Q: What surface does this nanobody cover on its target, UPF0102 protein BN491_01312 from Eubacteriales?

The target is: MERLNIENGSKQQRIGARGERLARLYLRLHGYRILQRNYRVAHKEIDIIAKKGSTVAFVEVKTALDSKELPPMLRVGSAKRANMAYAAKYFAANYRQKAVYYRFDIIEVILSEHKIRHIENAFTI

The starting binder is: QVQLVESGGGLVQAGGSLRLSCAASGITSIIEGMGWYRQAPGKERELVAGISYFIRSTYYADSVKGRFTISRDNAKNTVYLQMNSLKPEDTAVYYCAAASGDEDDLEYWGQGTQVTVSS

This is the structural model for those sequences.
Amino acid sequence: MERLNIENGSKQQRIGARGERLARLYLRLHGYRILQRNYRVAHKEIDIIAKKGSTVAFVEVKTALDSKELPPMLRVGSAKRANMAYAAKYFAANYRQKAVYYRFDIIEVILSEHKIRHIENAFTI
Amino acid sequence: QVQLVESGGGLVQAGGSLRLSCAASGITSIIEGMGWYRQAPGKERELVAGISYFIRSTYYADSVKGRFTISRDNAKNTVYLQMNSLKPEDTAVYYCAAASGDEDDLEYWGQGTQVTVSS
């Protein structure tokens, strides 16, 4: 039981890391420039900060092996949204670019189905 | 390490066509996607066309949509950019880029090939 839990934990880490790499590649191949990855402020984290045109997207990546394992889009919990908002506000204050729009996106990666779903403006703060 | 070699650039009159090739070698892991970028003098490098092997899809910048086609030949580890109805504003150095599953946000890049479209 402990050995299986350890193996599952290491497997979950590899799955999440692959999902984040695929999401960054997806963004690059859709005309985004990656500004930051794993951006952290006061232990609050944003998985990807990316820019396309005048828009900066703060992206949460959700990775699953199978689509049955993904919660509905609305299940980015309030604590996670608050953490992202804190880090996003800090980033925006230090970015200081004119005529830039900010939004929060979700990218869902389903590894076994070879699918990526990019949900622009997935939530607001 | 993955090495990318572009070819097929050159001088062409407006309305003409060119086919760029990008041959990849030194592949030690799965390539998950490839793209064509271009950079005109004084401008930032921009994505022109991309192909994701994971989701089996293509992307085109609005400025080239309908005129350019990206394709791949898995047997030769080669990606192509067919460029039709070329315009002077397509003049740039064109770069091939690739990403592998092992790459931690680093993309492999070719040295570039010049495309010049005369009016």

A: It covers a helix bearing target L22, L25, Y26 and L29, bordered by arginines, and neighboring strands that include I116. Numbering is sequential along each chain, not an antibody scheme. All structures and binding outcomes here are computed rather than measured.

Q: What happens with binder swaps G to A at position 33 and D to T at position 105?

A: Predicted affinity decreases sharply. A33 rests against target L25, but T105 gives up salt bridges to target R24 and R37, and binder Y59 loses its hydrogen bond to target K52. Either swap could be responsible.

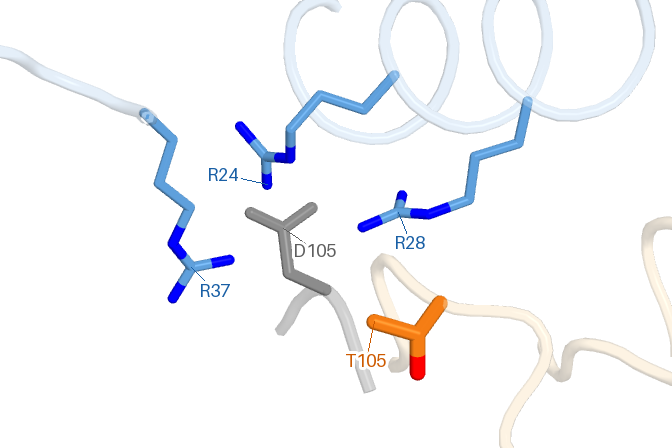
D to T at position 105 is shown with the old side chain gray, the new orange, and target R24, R28 and R37 blue. Each close-up shows one of several predicted models, with close polar atoms joined by dashes; only those that persist from model to model count as bonds in the text.

Q: And E to D at position 103?

A: Predicted binding is unchanged. Either acid only grazes target R21, so length seems unimportant here. The starting design stays.

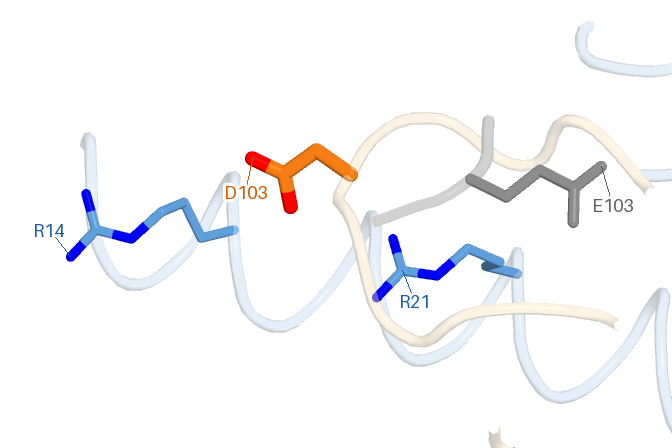
E to D at position 103 appears with target R14 and R21, the old binder overlaid on the new pose.

Q: What about G to S at position 33 with I to V at position 51?

A: This mutant is predicted to be very harmful. Both original residues lie at the fringe of target L29, but the mutant has no reliable modelled placement, so contacts cannot explain the result.

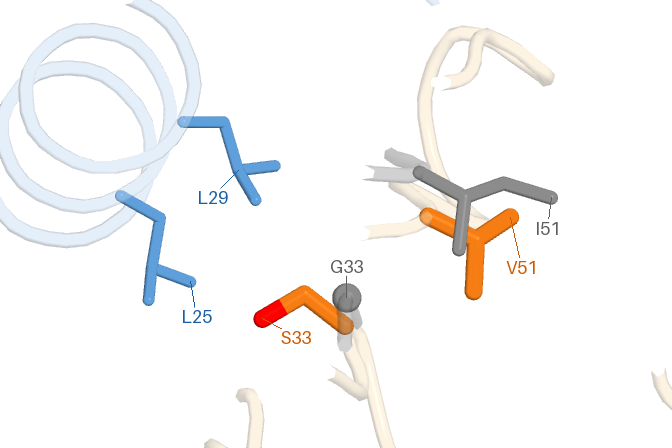
The swaps at positions 33 and 51 appear with target L25 and L29.

Q: G to Y at position 33 with G to W at position 35?

A: Predicted binding is greatly reduced. Unlike the glycines, both rings press against target L25 and L29, while binder Y59 loses its hydrogen bond. Their bulk may shift the binder unfavorably despite the added contact.

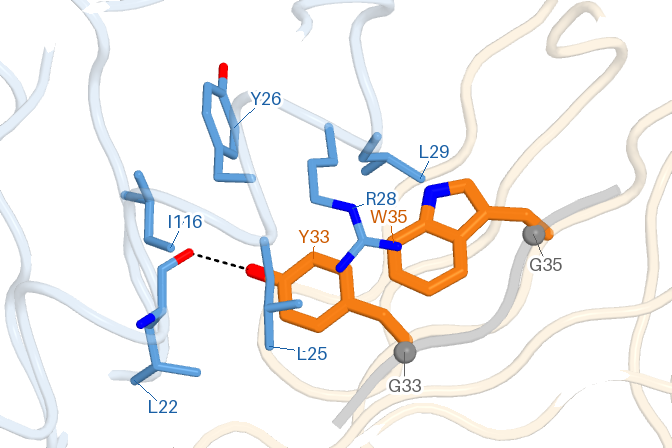
The swaps at positions 33 and 35 appear with target L22, L25, Y26, R28, L29 and I116.

Q: How does S to F at position 52 fare?

A: Predicted affinity increases. In CDR2, serine scarcely reaches target L29, whereas phenylalanine spreads across target L22, L25, Y26, L29 and I116, probably burying this nonpolar patch. This becomes the best design so far.

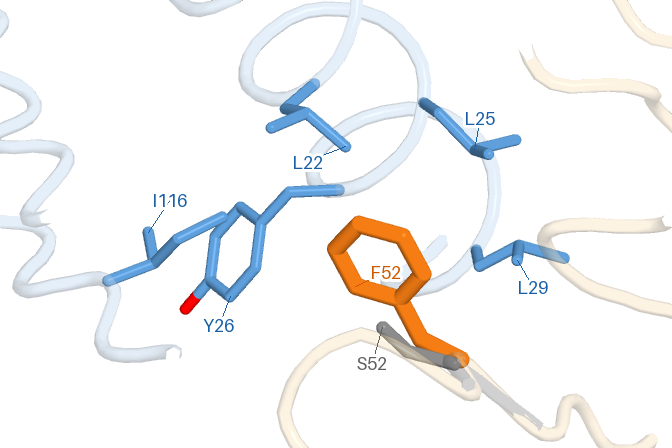
S to F at position 52 appears with target L22, L25, Y26, L29 and I116.

Q: Building on that, G to R at position 35?

A: It is predicted to impair binding. The arginine reaches target L29 but brings positive charge near target R28, which likely repels it.

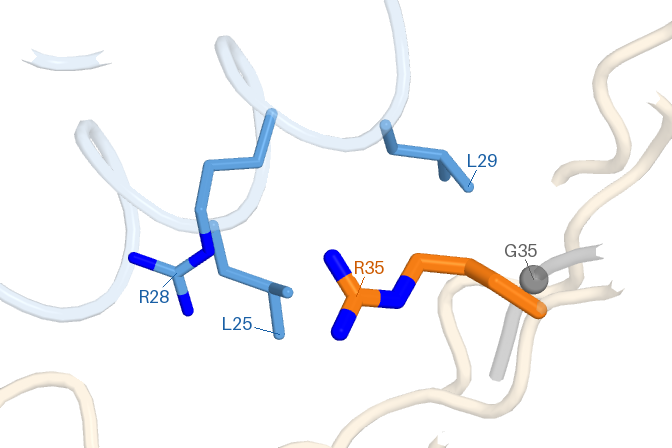
G to R at position 35 appears with target L25, R28 and L29.

Q: F to N at position 54 with D to Y at position 104?

A: Predicted affinity decreases steeply. F54 nestles among target L22, L111, H114 and I116, while asparagine merely brushes H114. Y104 finds new helix contacts but surrenders salt bridges to target R24 and R37. Both losses may contribute.

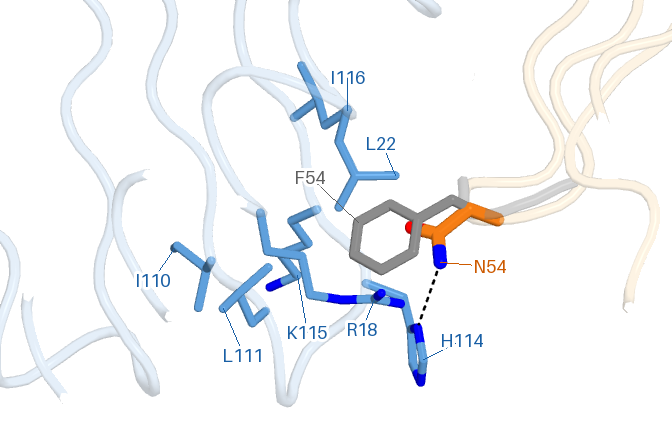
F to N at position 54 appears with target R18, L22, I110, L111, H114, K115 and I116.

Q: What does D to F at position 105 do?

A: It is predicted to be harmless. The salt bridge to target R28 goes, but the ring still lies against that arginine, and binder D104 gains a backbone hydrogen bond to it, perhaps compensating.

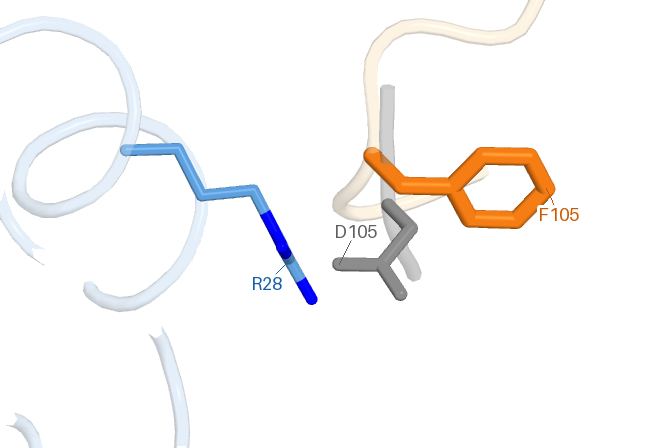
D to F at position 105 appears with target R28.

Q: And S to Y at position 57?

A: Predicted binding is reduced. Serine hardly meets target H30, while tyrosine contacts both L29 and H30. These gains do not explain the decline.

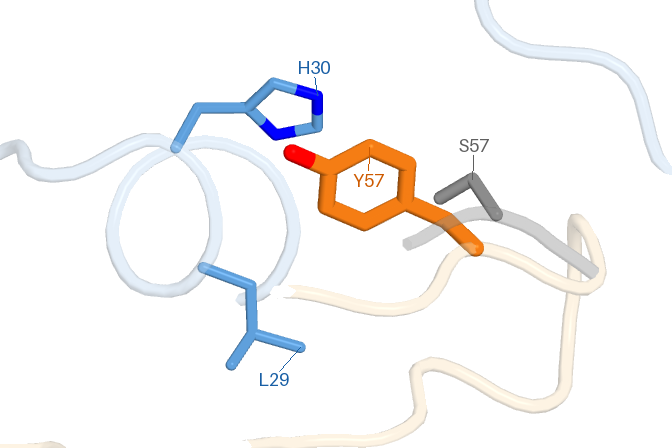
S to Y at position 57 appears with target L29 and H30.

Q: L to S at position 106?

A: Predicted affinity holds steady. Leucine's packing against target R28 and L29 is lost, possibly offset as CDR3 rearranges its polar contacts with target R24 and R37.

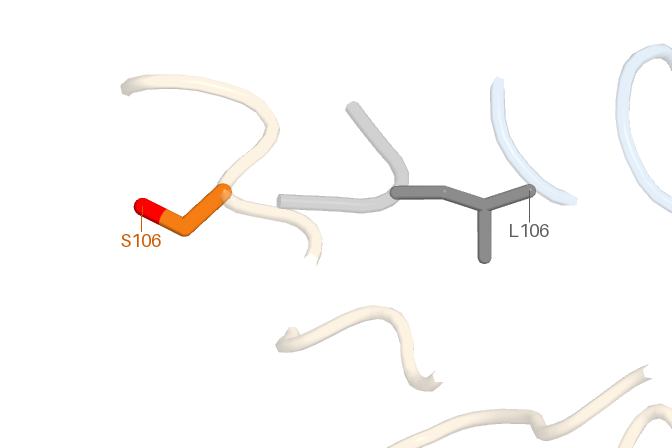
L to S at position 106 is shown with the old binder overlaid on the new pose and no target residue near enough to draw.

Q: What about D to V at position 104?

A: This swap is predicted to be harmless. Valine trades salt bridges with target R24 and R37 for contacts with R21 and R28, while binder D105 picks up R37. The acid seems dispensable, which casts suspicion on losing binder F54 in the earlier pair.

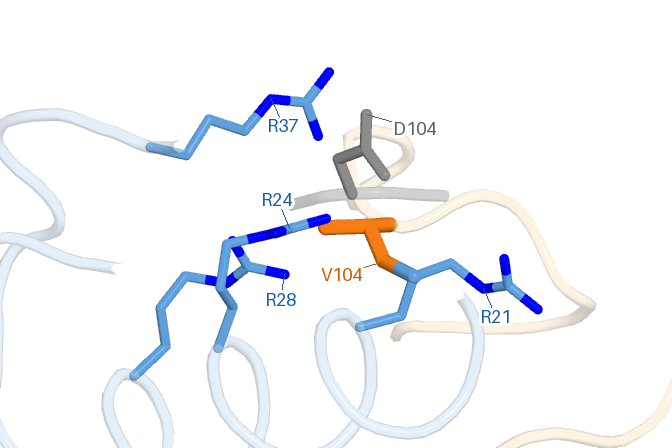
D to V at position 104 appears with target R21, R24, R28 and R37.

Q: And A to F at position 99?

A: Predicted binding is improved. In CDR3, alanine contacts only target L25, while the ring extends to R28 and L29, plausibly shielding more of the helix from water. F99 joins F52 in the best design so far.

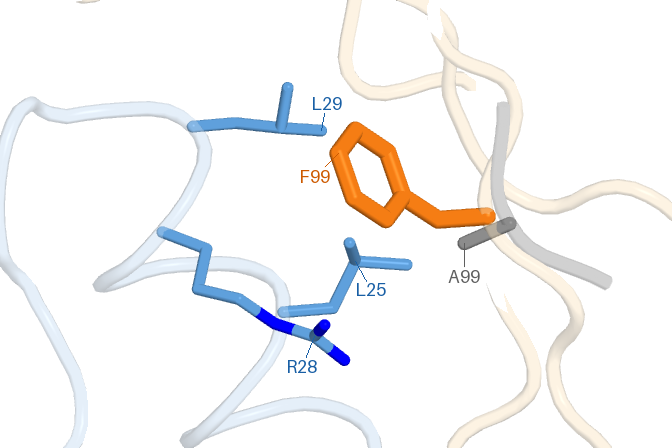
A to F at position 99 appears with target L25, R28 and L29.

Q: G to A at position 101?

A: Predicted binding is unchanged. Alanine keeps the backbone hydrogen bond to target R21, adds one to R18 and leans on R21 and L22, without evident benefit. This mutant is set aside.

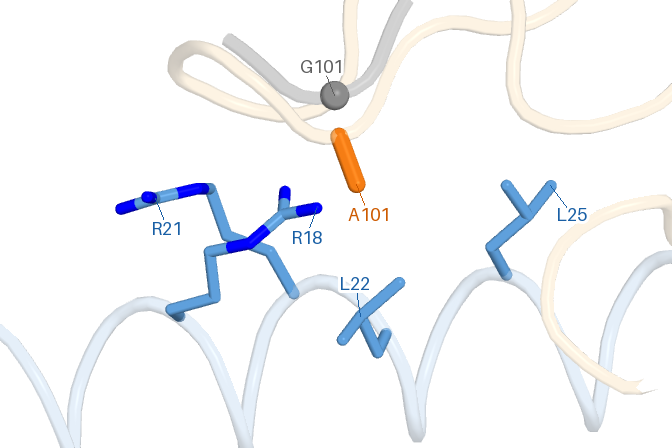
G to A at position 101 appears with target R18, R21, L22 and L25.

Q: What if I to D at position 55 accompanies G to A at position 101?

A: The pair is predicted to be helpful, and both are kept. D55 largely withdraws from isoleucine's contacts with target Y26, K115 and I116, while binder F54 gains target V109 and K115. A101 meets target R21, L22 and L25. Since A101 alone makes no difference, D55 or the combination seems responsible, perhaps by letting F54 settle in.

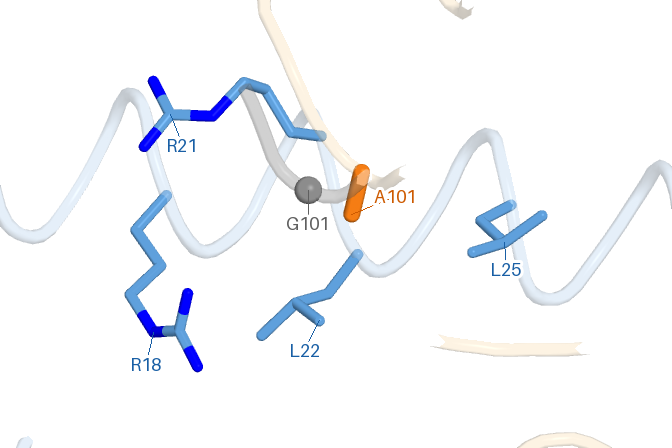
G to A at position 101 is shown in this mutant with target R18, R21, L22 and L25.

Q: How about F to L at position 52?

A: Predicted affinity stays about level. Leucine loses target L22 and I116 but still covers L25, Y26 and L29, suggesting that this smaller nonpolar contact suffices. F52 stays.

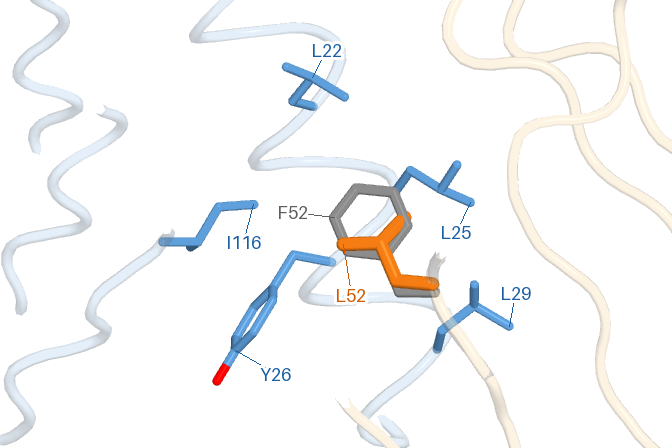
F to L at position 52 appears with target L22, L25, Y26, L29 and I116.

Q: And E to I at position 32?

A: It is predicted to be harmless. In this design glutamate only skims target R18, L22 and L25, and isoleucine is similarly peripheral.

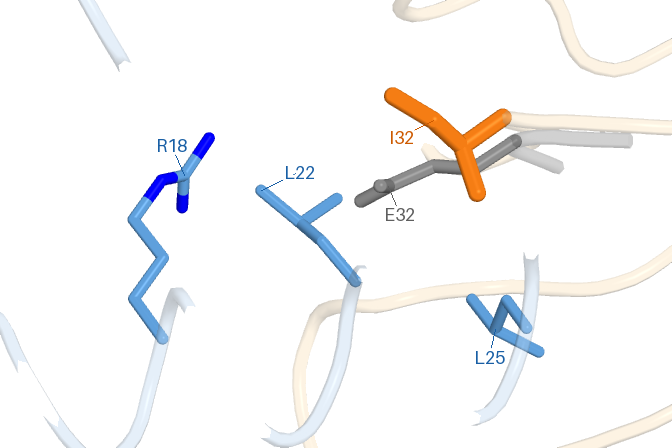
E to I at position 32 appears with target R18, L22 and L25.

Q: Which design is best overall?

A: The one carrying F52, D55, F99 and A101. Its predicted binding is greatly improved over the start, and its interface is modelled with confidence.

Its sequence is: QVQLVESGGGLVQAGGSLRLSCAASGITSIIEGMGWYRQAPGKERELVAGIFYFDRSTYYADSVKGRFTISRDNAKNTVYLQMNSLKPEDTAVYYCAAFSADEDDLEYWGQGTQVTVSS

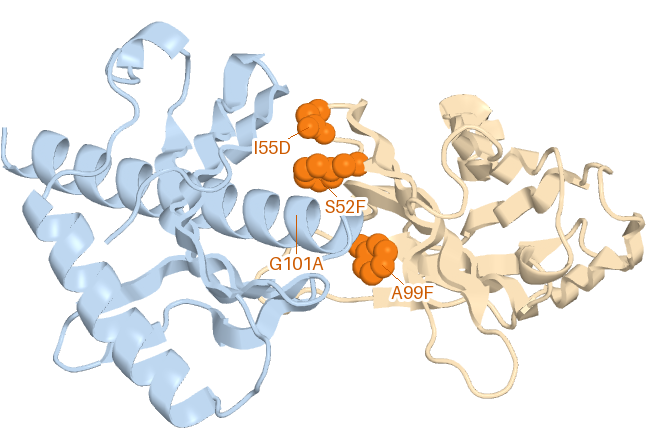
The final complex has the target pale blue, the binder pale orange, and side chains differing from the start as orange spheres.

Q: What does this target want from a binder?

A: The predictions favor a nonpolar center: F or L at binder position 52 and F at 99 over target L25 and L29, with binder F54 between helix and strands. Binder L47 and Y59 also cover target L29, and binder D55 and A101 are favored together. At the rim, binder acids D105 and E107 pair with target arginines, although the acids at 104 and 105 are individually replaceable.

The predictions disfavor arginine at binder position 35 and tyrosine at 57. They also suggest keeping G33 and F54, though these are only replaced alongside other swaps. Extra contact alone does not ensure higher predicted affinity.